Biochemist: The target is a HicB family antitoxin of a type II toxin-antitoxin system, from the Terrabacteria group: MRRSVNVRLVPEEDGRWMAEVPALPGCVTWGNTKEQAIERIREAIELYLEVLTEEGKPIPEDYSLC

The starting antibody Fv is: VH: QVQLQESGPGLVKPSETLSLTCTVSGGSVIERGYLWGWIRQPPGKGLEWIGSIYRSGSTEYNPSLKSRVTISVDTSKNQFSLKMNSMTAADTAVYYCARGRLYISEDFSFHSSLYFDYWGQGTLVTVSS VL: QSALTQPPSVSGAPGQRVAISCTGSSANIGGGLAVHWYQQLPRTAPKLLIYGNSNRASGVPDRFSGSQSGTSASLVITGLQPEDEADYFCQSWDLSLDAAVFGTGTKVTVL

Where does it sit?

Structural biologist: Along a target helix from Arg40 to Glu54, rich in glutamates but with a hydrophobic patch at Leu47, Tyr48 and Val51. It also reaches loop residues Pro25, Gly26 and Lys57, and strand residues Arg16, Val28 and Trp30. Every structure and effect here comes from a model's prediction, not from measurement. Numbering is sequential along each chain, and residues without VH or VL are the target's.

Biochemist: The first candidate changes VH Ser112 to Gly, in CDR-H3. What does the serine do?

Structural biologist: It hydrogen bonds to the backbone of Gly26 through both its backbone and its hydroxyl. Glycine is expected to hurt badly, and no reliable pose emerges. Losing the hydroxyl and loosening the loop may both contribute.

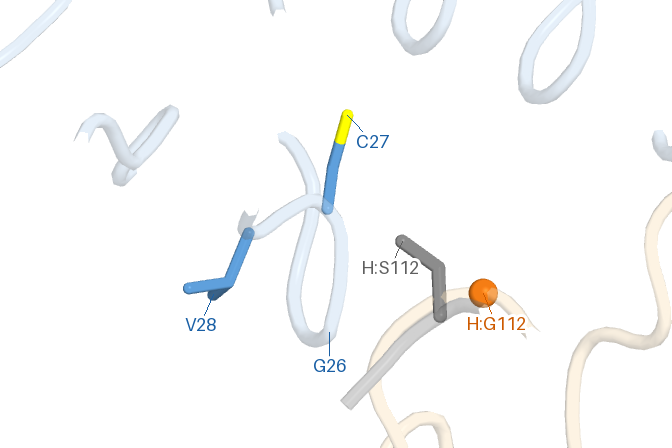
VH Ser112 to Gly near Gly26, Cys27 and Val28, with old side chains gray, new ones orange and target residues blue throughout the close-ups. Throughout, dashed lines are the polar contacts of just the one model drawn; the text counts only contacts that most of the models share.

Biochemist: And VH Ser112 to Arg, at that same Gly26 contact?

Structural biologist: It underperforms the start in silico. The model cannot place it confidently; arginine is probably too long for a spot so close to the target's backbone.

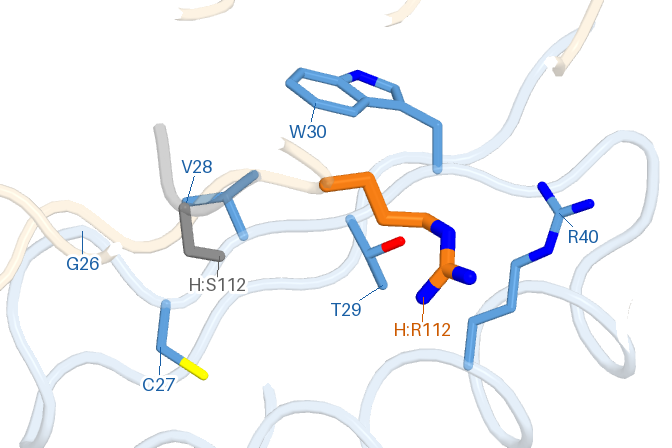
VH Ser112 to Arg, overlaid on the earlier pose, near Gly26, Val28 and Trp30.

Biochemist: What about VH Ser112 to His?

Structural biologist: That is also less likely to bind, by the model, and again the pose is uncertain. Together these suggest that Gly26 suits a small hydrogen-bonding partner. The serine stays.

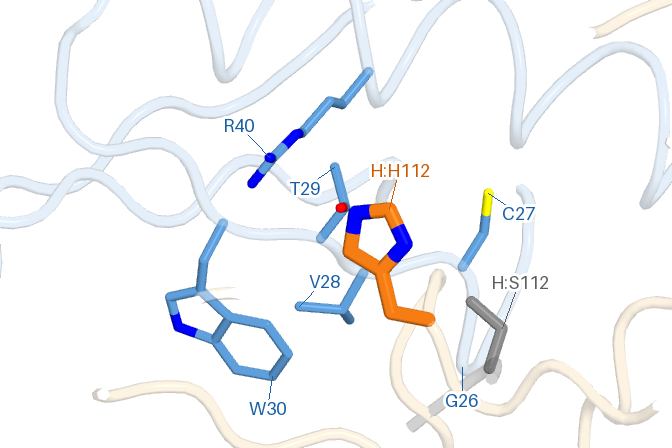
VH Ser112 to His, overlaid on the earlier pose, near Gly26, Val28 and Trp30.

Biochemist: Next door, what happens with VH His111 to Tyr?

Structural biologist: The histidine rests against Val28 and Trp30. Tyrosine is expected to help, and this candidate becomes the running best. It keeps both contacts and adds Gly26, so its larger ring probably covers this mostly nonpolar surface more fully.

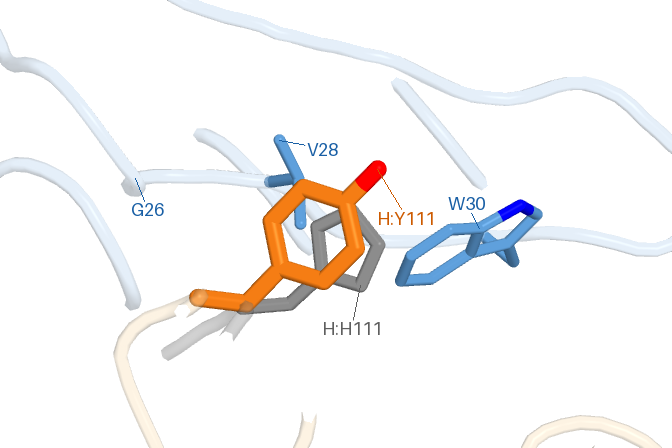
VH His111 to Tyr beside Gly26, Val28 and Trp30.

Biochemist: How about VH Ser58 to Leu together with VH Tyr111 to Ser?

Structural biologist: VH Ser58, in CDR-H2, touches and hydrogen bonds to Glu43, while the tyrosine covers Gly26, Val28 and Trp30. The pair underperforms the running best in silico. Leucine lies against Glu39 and Glu43 without a hydrogen bond, and serine only grazes the tyrosine's patch. VH Arg32 shifts its salt bridge from Glu50 to Glu46, and VH Gly33 and VH Arg55 lose their bonds to Glu50. Either mutation could be responsible.

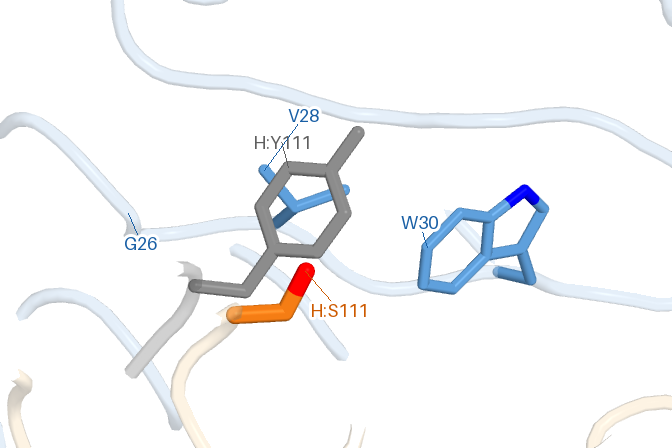
VH Tyr111 to Ser beside Gly26, Val28 and Trp30.

Biochemist: And VH Ile104 to Pro, in CDR-H3?

Structural biologist: The isoleucine nestles against Tyr48, Val51 and Leu52. With proline, the design is far less likely to bind, by the model, and has no dependable pose. Proline presumably fills that hydrophobic patch poorly and may distort the loop.

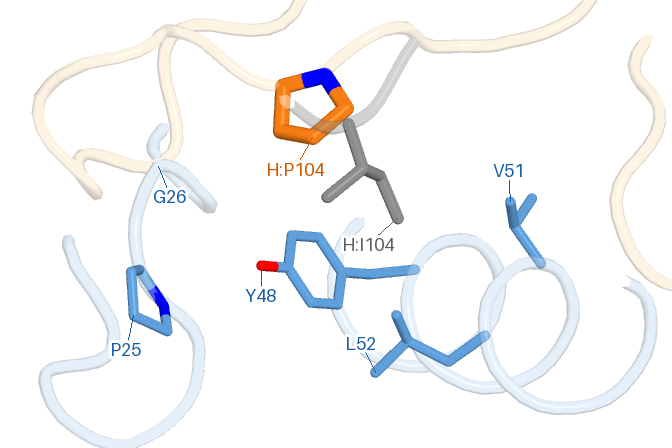
VH Ile104 to Pro, overlaid on the earlier pose, near Tyr48, Val51 and Leu52.

Biochemist: What does VH Phe108 to Trp do?

Structural biologist: The phenylalanine, also in CDR-H3, lies against Pro25. Tryptophan is expected to hurt. It touches the same proline and gains no partner, so the contacts leave the drop unexplained.

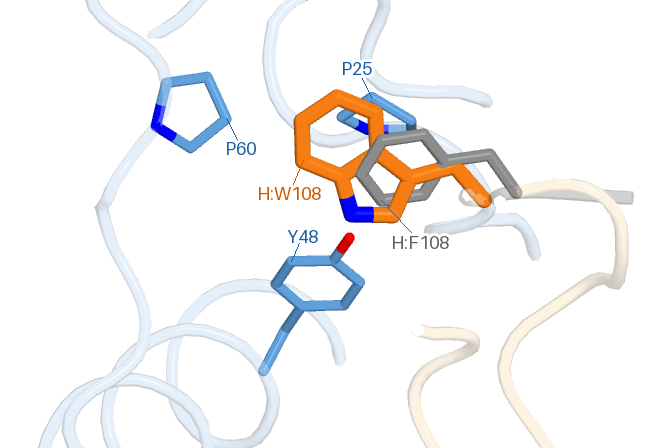
VH Phe108 to Trp near Pro25, Tyr48 and Pro60.

Biochemist: In CDR-H2, what about VH Ser56 to Gln?

Structural biologist: The serine hydrogen bonds to Glu43. This candidate underperforms in silico. The longer glutamine bonds to Glu46 instead, which suggests that the short link to Glu43 is the more useful one.

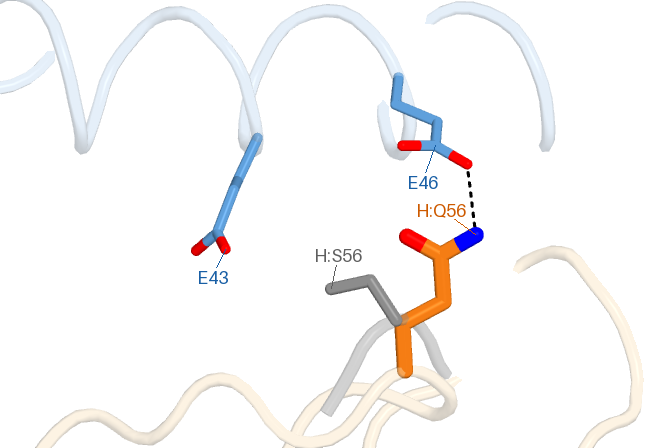
VH Ser56 to Gln near Glu43 and Glu46.

Biochemist: Then VH Gly33 to Tyr with VH Tyr111 to Trp?

Structural biologist: The glycine, in CDR-H1, makes a backbone hydrogen bond to Glu50, and the tyrosine still covers Gly26, Val28 and Trp30. The combination is expected to hurt a great deal, and the model settles on no trustworthy pose. Crowding is plausible, as both residues grow, but neither can be singled out.

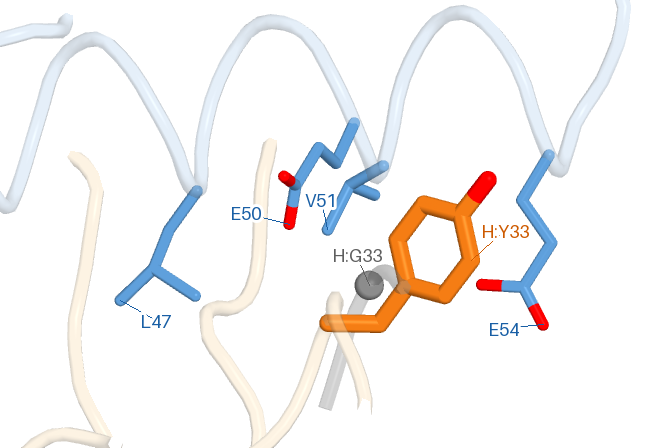
VH Gly33 to Tyr near Leu47, Glu50, Val51 and Glu54.

Biochemist: How does VH Ser58 to His with VH Glu60 to Gln fare?

Structural biologist: The serine bonds to Glu43, and the glutamate, also in CDR-H2, forms a salt bridge with Arg40. By the model, this candidate is less likely to bind. Histidine preserves the Glu43 contacts, but neutral glutamine hardly reaches Arg40. VH Leu35 gains contact with Leu47, and VH Tyr54 with Glu46 and Glu50, apparently without compensating. The lost charge pair is the likelier cause, though it is not tested alone.

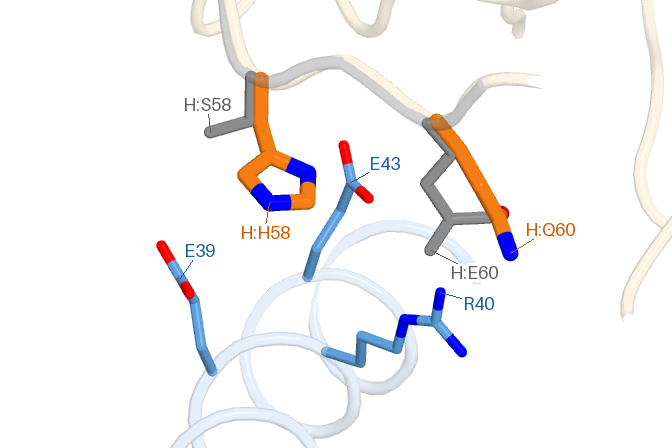
VH Ser58 to His and VH Glu60 to Gln near Glu39, Arg40 and Glu43.

Biochemist: And VH Tyr111 to Lys by itself?

Structural biologist: Giving up the ring over Gly26, Val28 and Trp30 is expected to hurt. Lysine still touches Val28 and Trp30 but misses Gly26. A flexible, charged chain probably suits this surface less than a flat aromatic, so the tyrosine remains.

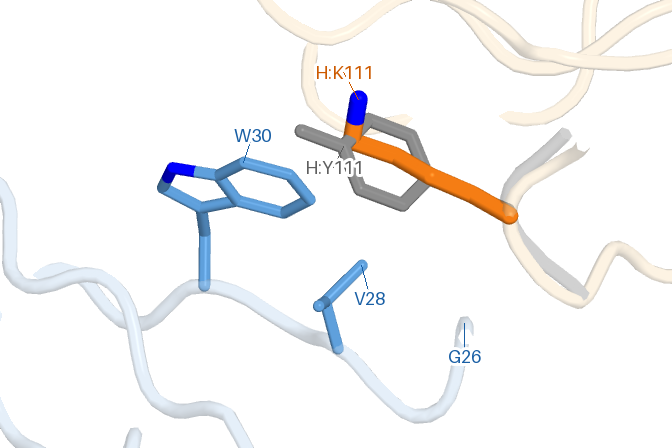
VH Tyr111 to Lys beside Gly26, Val28 and Trp30.

Biochemist: What of VH Gly33 to Ala with VL Leu33 to Phe?

Structural biologist: The glycine has its backbone bond to Glu50, and the leucine, in CDR-L1, has no consistent target contact. This candidate outperforms the running best in silico, and both mutations are carried forward. Alanine keeps the bond and fits against Glu50, Val51 and Glu54, while phenylalanine reaches Trp30. VH Glu60 also gains packing against Arg40, and VH Tyr54 leaves Leu47. Both new side chains plausibly fill gaps, but the credit cannot be divided.

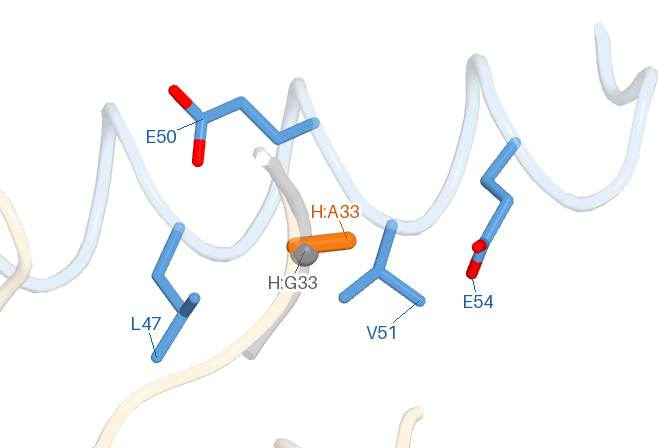
VH Gly33 to Ala near Leu47, Glu50, Val51 and Glu54.

Biochemist: In CDR-L3, how about VL Leu95 to Val?

Structural biologist: The leucine touches Arg16 and Trp30, and its backbone hydrogen bonds to Arg16. Valine performs about the same in silico and is not adopted. It loses the packing on Arg16, as do VH Glu60 on Arg40 and VH Tyr111 on Trp30. Its own backbone bond and Trp30 contact survive, which may be enough.

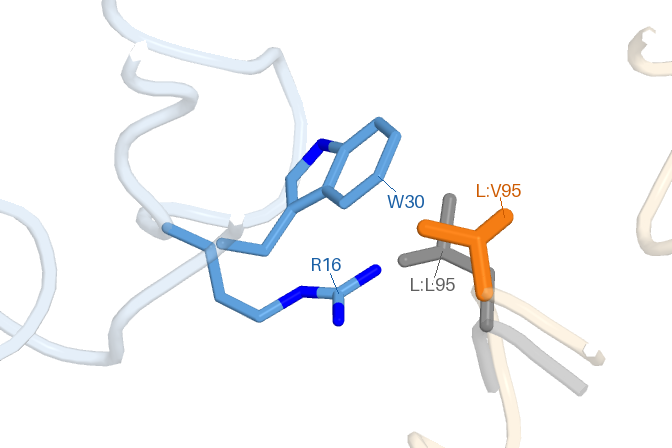
VL Leu95 to Val beside Arg16 and Trp30.

Biochemist: And VH Ile30 to Leu, in CDR-H1?

Structural biologist: The isoleucine makes no lasting contact with the target. The mutation is expected to make little difference, and the running best stands. Leucine also stays clear of the target, which likely explains it.

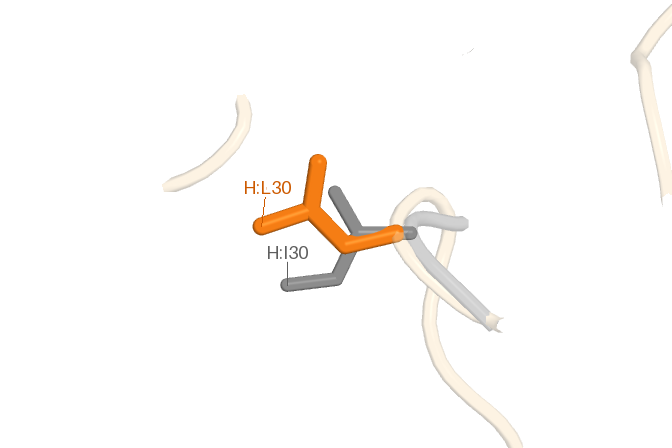
VH Ile30 to Leu, with no target residue close enough to draw.

Biochemist: What about VH Tyr103 to His with VL Ala34 to Ser?

Structural biologist: They lie in CDR-H3 and CDR-L1, and neither steadily touches the target. The candidate is about as likely to bind, by the model, so neither mutation is kept. The replacements form no stable contacts either, leaving presumably little to gain or lose.

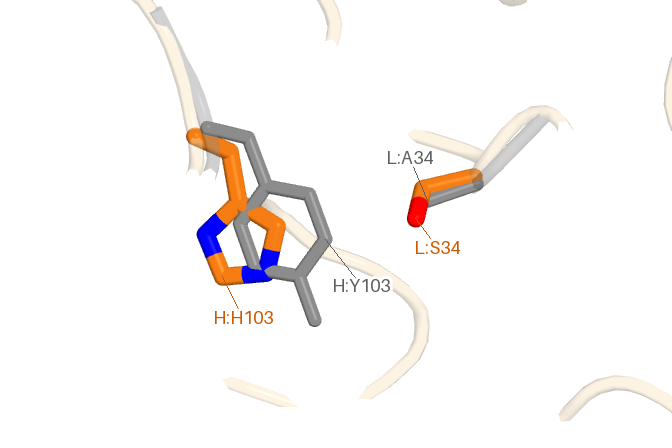
VH Tyr103 to His and VL Ala34 to Ser, with no target residue close enough to draw.

Biochemist: Which design comes out best overall?

Structural biologist: The one carrying VH His111 to Tyr, VH Gly33 to Ala and VL Leu33 to Phe. It far outperforms the start in silico, with a confidently predicted interface: VH: QVQLQESGPGLVKPSETLSLTCTVSGGSVIERAYLWGWIRQPPGKGLEWIGSIYRSGSTEYNPSLKSRVTISVDTSKNQFSLKMNSMTAADTAVYYCARGRLYISEDFSFYSSLYFDYWGQGTLVTVSS VL: QSALTQPPSVSGAPGQRVAISCTGSSANIGGGFAVHWYQQLPRTAPKLLIYGNSNRASGVPDRFSGSQSGTSASLVITGLQPEDEADYFCQSWDLSLDAAVFGTGTKVTVL

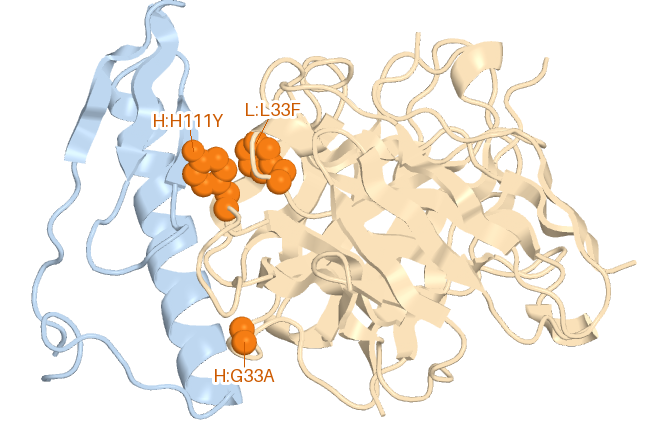
The final complex, with the target pale blue, the binder pale orange and side chains that differ from the start as orange spheres.

Biochemist: So what does this target want from a binder?

Structural biologist: The predictions favor a hydrophobic center with polar partners around it. In CDR-H3, they favor serine at VH 112 against Gly26, tyrosine at VH 111 over Val28 and Trp30, isoleucine at VH 104 against Tyr48, Val51 and Leu52, and phenylalanine at VH 108 on Pro25. Alanine at VH 33 and phenylalanine at VL 33 are favored as a pair, while VL 95 accepts leucine or valine.

Around these, VH Ser56 and VH Ser58 bond to Glu43, and VH Glu60 and VL Asp98 pair with Arg40. VH Arg32 and VH Arg55 meet Glu50, VH Arg101 meets Glu54 and Glu55, and VH Glu106 meets Lys57, though none of these charges is varied alone.

The predictions argue against glycine or bulk at VH 112, proline at VH 104, lysine at VH 111, tryptophan at VH 108 and glutamine at VH 56. More tentatively, they discourage a large ring at VH 33 and removing the charge at VH 60.